Antibody Fv variants against a DUF2442 domain-containing protein

A tryptophan on a helix of the target, with aromatic, aliphatic and charged antibody side chains gathered against it, is the landmark of this site. The target is a DUF2442 domain-containing protein from the Terrabacteria group.

Target sequence: MLIQDVSTDDDTLTVDLSDGRSIAAPLAWYPRLWHGTPDERSRWRLIGSGQGIHWPDLDEDISLEGLILGRPSNESQKSLNRWLSARSHSASS

Starting Fv: VH: QVQLVQSGAEVKKPGASVKVSCKGSGYTFTDYFMHWVRQAPGQRLEWIGEIFIGLILIKYNQKFKGRVTLTVDISASTAYMELSSLRSEDTAVYYCARSHVAEFIKLDIWGQGTLVTVSS VL: DVVMTQSPLSLPVTPGEPASISCRSSQSLLKSNGTNGLNWYLQKPGQSPQLLIYGASNRASGVPDRFSGSGSGTDFTLKISRVEAEDVGVYYCMQSYQSPRTFGQGTKVEIK

Numbering is sequential along each chain, and antibody residues are marked VH or VL. Every structure and outcome here expresses a computed view of the interface, with nothing measured at the bench.

The landmark is target Trp34, initially met by VH Phe33, Glu50, Leu57 and Lys59. Target Ala28 and Pro31 extend the nonpolar surface. Along an acidic loop, target Asp10 forms salt bridges with VH Lys59 and VL Arg101, and target Asp11 with VL Lys31. Each trial makes one mutation in the incumbent, the best design so far.

1. Proline in place of VH Val101, in CDR-H3, is superior by the score and is carried forward. Valine only grazes target Pro26, Ala28 and Trp29, whereas proline rests against Pro26. Closer ring packing or a stiffer loop may outweigh the loss of the salt bridges to target Asp10 and of VL Lys31's packing with target Asp9.

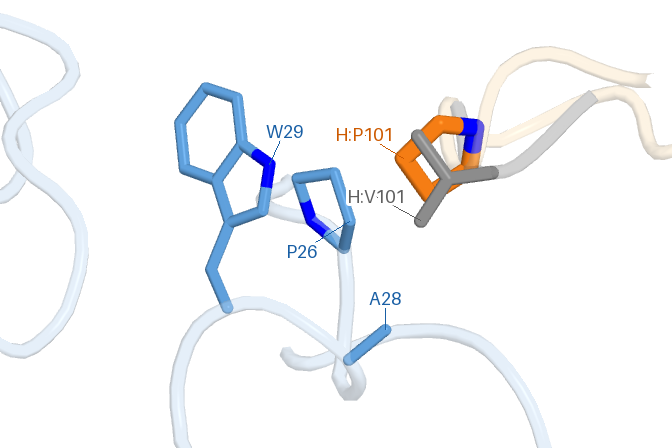
Proline (orange) in place of VH Val101 (gray), with target Pro26, Ala28 and Trp29 in blue. In every panel, a dashed line is a polar contact in that particular model; the text follows the consensus of the predictions, so the two can differ.

2. Methionine in place of VH Lys59, in CDR-H2, is disfavored by the calculation. Lysine lies against target Trp34, but the variant cannot be placed reliably on the target. Methionine offers a similar flexible chain without the charge, so the amino group may matter near the acidic loop.

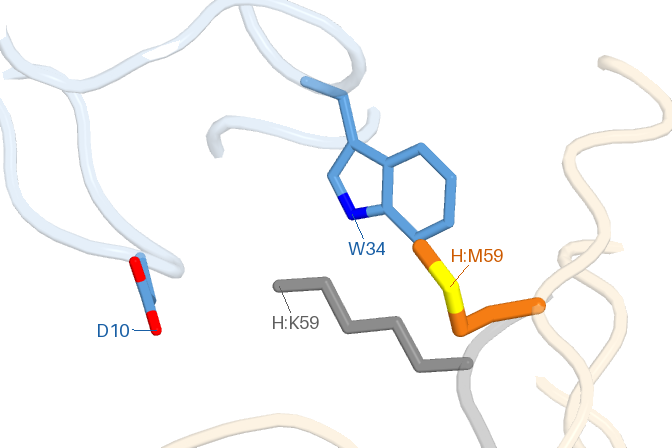
Methionine in place of VH Lys59, with target Asp10 and Trp34.

3. Serine in place of VH Ala102, in CDR-H3, leaves the score essentially unchanged, so alanine stays. Alanine brushes target Pro26, and serine adds equally faint contacts with target Asp11 and Thr12. Elsewhere, VL Lys31 regains target Asp9 and VL Ser32 hydrogen-bonds to target Ser7, with no evident net benefit.

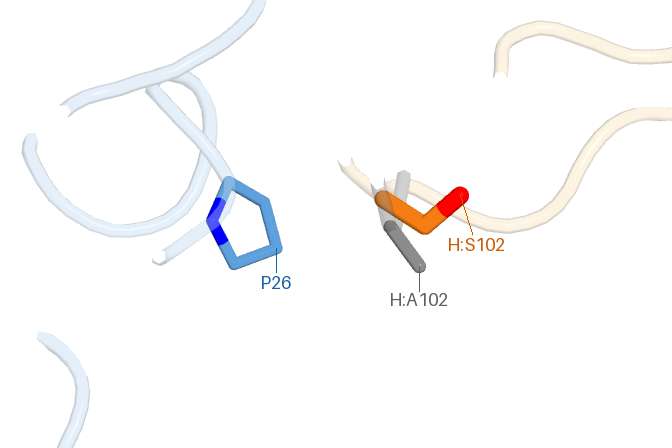
Serine in place of VH Ala102, with target Pro26.

4. Tyrosine in place of VH Lys59 is computed to be strongly unfavorable. Lysine's packing against target Trp34 gives way to an uncertain binding geometry. Like methionine, tyrosine removes the charge, and its rigid ring may also be harder to fit beside the indole.

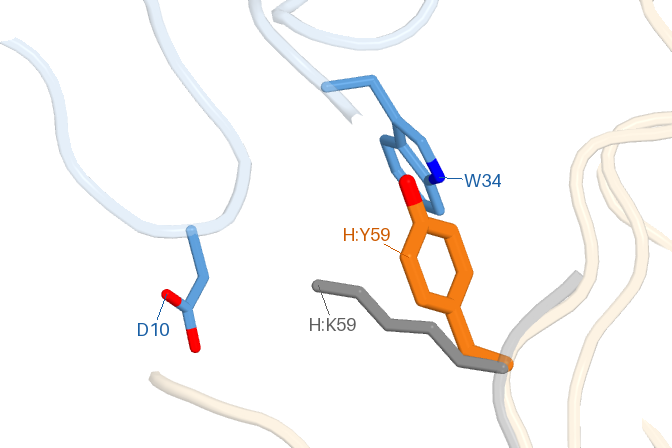
Tyrosine in place of VH Lys59, laid onto the earlier design's pose, with target Asp10 and Trp34.

5. With tryptophan in place of VH Ile58, in CDR-H2, the design is inferior by the score. Isoleucine scarcely reaches target Trp34, and the variant has no dependable pose, so contacts explain little. The bulky indole might disturb the neighboring VH Leu57 and Lys59.

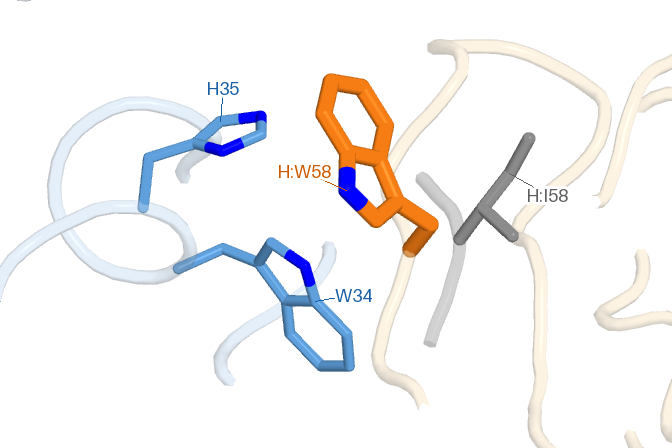
Tryptophan in place of VH Ile58, with target Trp34 and His35.

6. Phenylalanine in place of VH Leu57, in CDR-H2, is heavily disfavored by the calculation. Leucine nestles among target Ala28, Pro31 and Trp34, while the variant finds no convincing placement. Both side chains are hydrophobic, which suggests that shape decides the matter: a broad ring may not fit where a branched chain does.

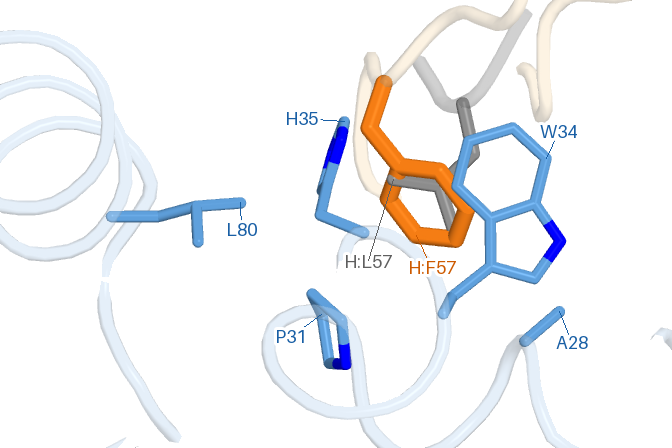
Phenylalanine in place of VH Leu57, with target Ala28, Pro31, Trp34 and His35.

7. Tyrosine in place of VL Lys31, in CDR-L1, is computed to be unfavorable. Lysine only skims target Asp9, Asp11 and Thr12, yet the mutation leaves the complex poorly defined. Attraction between opposite charges acts at a distance, so lysine may contribute without close packing.

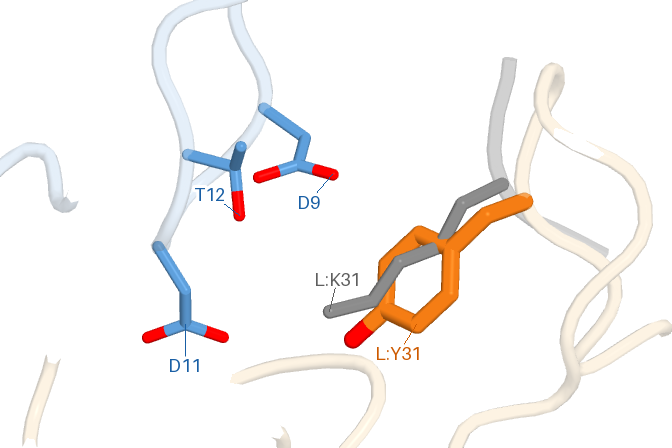
Tyrosine in place of VL Lys31, with target Asp9, Asp11 and Thr12.

8. Phenylalanine in place of VH Leu55, in CDR-H2, is far superior by the score and joins the incumbent. Leucine packs only against target Pro31, whereas phenylalanine also reaches target Trp29 and Ser73. VH Leu57 gains target His35 as well. The flat ring probably covers the tryptophan and proline surface more fully than leucine can.

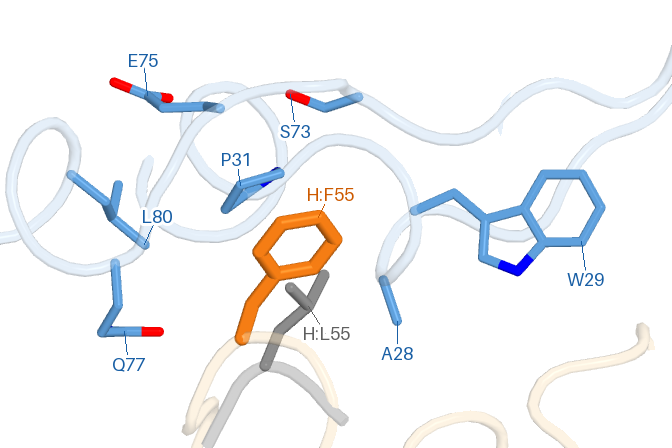
Phenylalanine in place of VH Leu55, with target Trp29, Pro31 and Ser73.

9. Histidine in place of VH Phe55 is far inferior by the score. It keeps target Trp29 and Pro31 but loses Ser73, and VH Leu57 parts from target His35. A ring alone seems insufficient, perhaps because imidazole is smaller and more costly to withdraw from water.

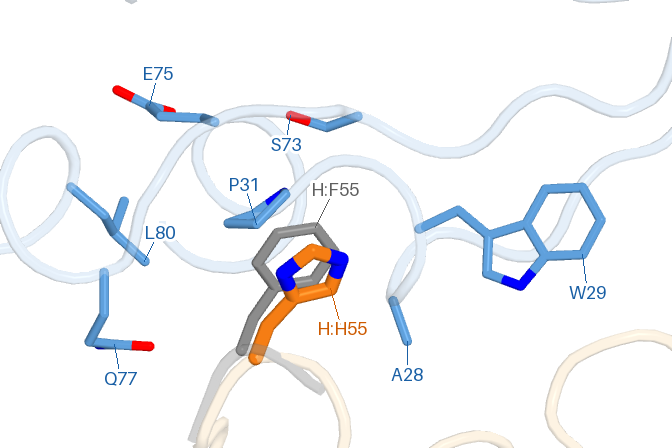
Histidine in place of VH Phe55, with target Trp29, Pro31 and Ser73.

10. Leucine in place of VH Gly54, in CDR-H2, is favored by the calculation and is retained. Glycine lightly touches target Gln77, and leucine adds only a glancing contact with target Pro72. However, VH Phe52 now meets target Trp29, and VH Lys59 forms a salt bridge with target Asp11. The benefit may be indirect, arising as the loop loses glycine's flexibility.

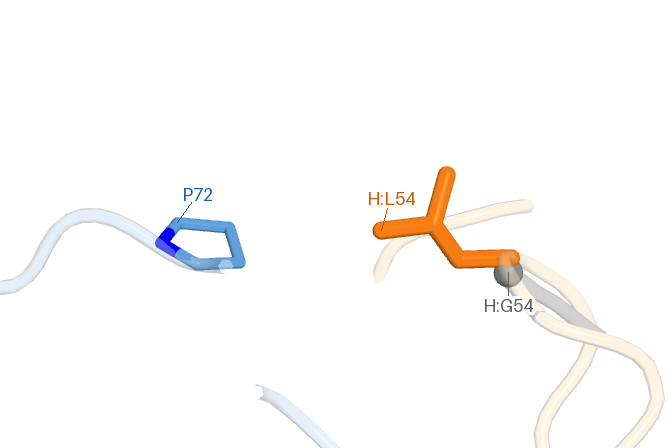
Leucine in place of VH Gly54, with target Pro72.

11. Lysine in place of VL Ser96, in CDR-L3, is computed to be about neutral, and the incumbent stands. Serine makes marginal contact with target Asp11, while lysine finds no lasting partner. Simply adding positive charge near the acidic loop appears insufficient.

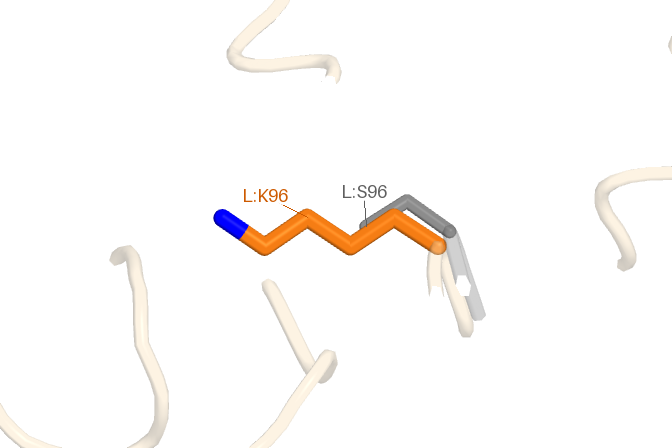
Lysine in place of VL Ser96, with no target residue near enough to draw.

12. Leucine in place of VH Ala102 is roughly level by the score and is not kept. Alanine by now sits against target Pro26 and Trp29, and leucine meets the same residues. Taken with the serine trial, this suggests a tolerant position where extra bulk adds little.

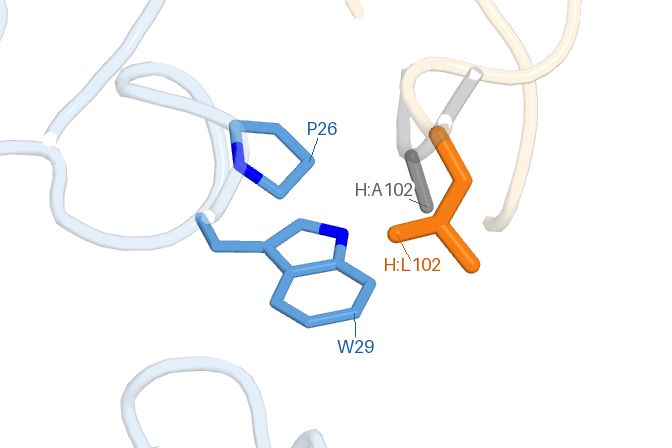
Leucine in place of VH Ala102, with target Pro26 and Trp29.

13. Arginine in place of VH Phe55 is disfavored by the calculation. It keeps target Pro31 but trades packing against Trp29 and Ser73 for hydrogen bonds to target Gln77 and the backbone of Glu75. VH Phe52 also loses target Trp29, and VH Lys59 its salt bridge to target Asp11. The new polar contacts apparently fail to repay these losses.

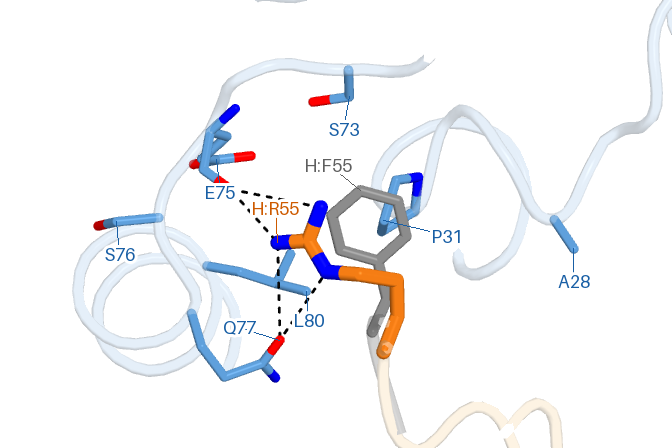
Arginine in place of VH Phe55, with target Pro31, Ser73, Glu75 and Gln77.

14. With tyrosine in place of VH Phe55, the design is inferior by the score. The ring retains target Trp29 and Pro31, adds Leu80, and exchanges packing against Ser73 for a hydrogen bond to its backbone. These contacts do not explain the decline, though the cost of burying a hydroxyl might.

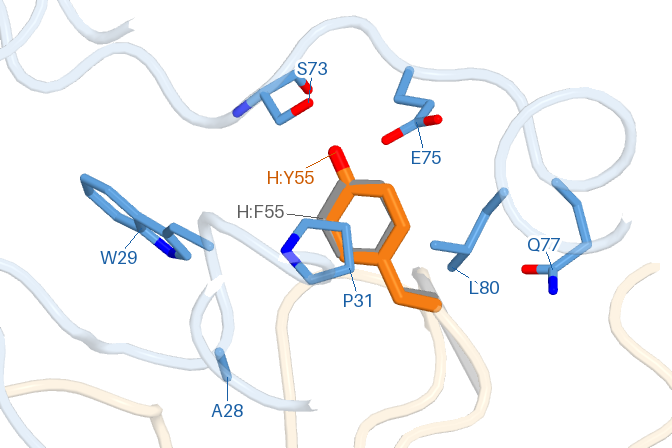
Tyrosine in place of VH Phe55, with target Trp29, Pro31, Ser73 and Leu80.

15. Leucine in place of VH Phe55, now beside VH Leu54, is computed to be highly unfavorable. Leucine holds target Trp29 and Pro31, and its backbone hydrogen-bonds to target Gln77, but it misses Ser73. Target Asp11 gains packing from VH Ile105 and swaps its salt bridge from VH Lys59 to VL Lys31, while VH Leu57 loses target His35. As with histidine, the large drop accompanies loss of target Ser73 and His35, hinting that phenylalanine helps seat the whole loop.

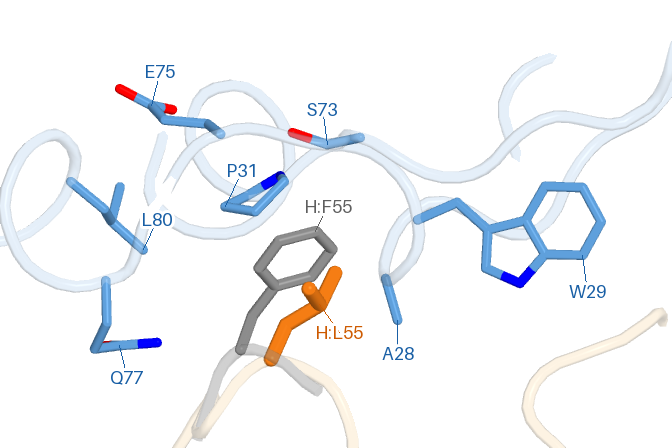
Leucine in place of VH Phe55, with target Trp29, Pro31, Ser73 and Gln77.

16. Methionine in place of VH Phe52, in CDR-H2, is disfavored by the calculation. Phenylalanine spans target Ala28 and Trp29, whereas methionine reaches only Ala28. VH Lys59 gains a salt bridge with target Asp10, but the lost aromatic packing seems to matter more.

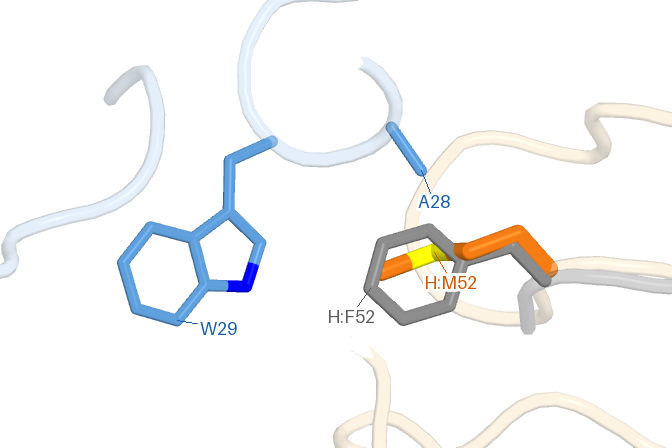
Methionine in place of VH Phe52, with target Ala28 and Trp29.

The best design overall is the incumbent from trial 10, carrying VH Pro101, Phe55 and Leu54. It is far superior to the start by the score, and its interface is predicted with confidence.

Final Fv: VH: QVQLVQSGAEVKKPGASVKVSCKGSGYTFTDYFMHWVRQAPGQRLEWIGEIFILFILIKYNQKFKGRVTLTVDISASTAYMELSSLRSEDTAVYYCARSHPAEFIKLDIWGQGTLVTVSS VL: DVVMTQSPLSLPVTPGEPASISCRSSQSLLKSNGTNGLNWYLQKPGQSPQLLIYGASNRASGVPDRFSGSGSGTDFTLKISRVEAEDVGVYYCMQSYQSPRTFGQGTKVEIK

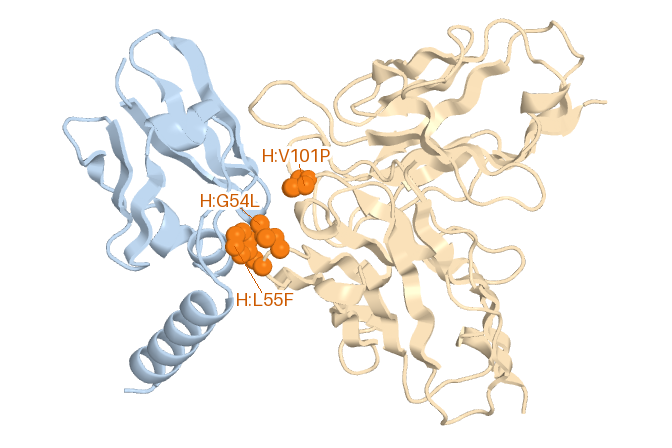
The final complex, with the target pale blue, the antibody pale orange and side chains that differ from the start as orange spheres.

The predictions favor a binder that covers the target's helical patch with well-fitted hydrophobic side chains. They prefer phenylalanine at VH 55 against target Trp29, Pro31 and Ser73, phenylalanine at VH 52 against target Ala28 and Trp29, and leucine at VH 57 among target Ala28, Pro31, Trp34 and His35. Proline at VH 101 suits target Pro26, leucine at VH 54 appears to help indirectly, and VH 102 tolerates alanine, serine or leucine.

Near the acidic loop, the predictions favor keeping lysine at VH 59 and VL 31. VL Arg101 joins VH Lys59 in pairing with target Asp11, and VH Phe33 rests on target Ala28, although no trial tests VL Arg101 or VH Phe33.

The calculations discourage uncharged replacements for those lysines, aromatic bulk at VH 57 or 58, methionine at VH 52, and smaller or more polar substitutes for VH Phe55, even those that add hydrogen bonds.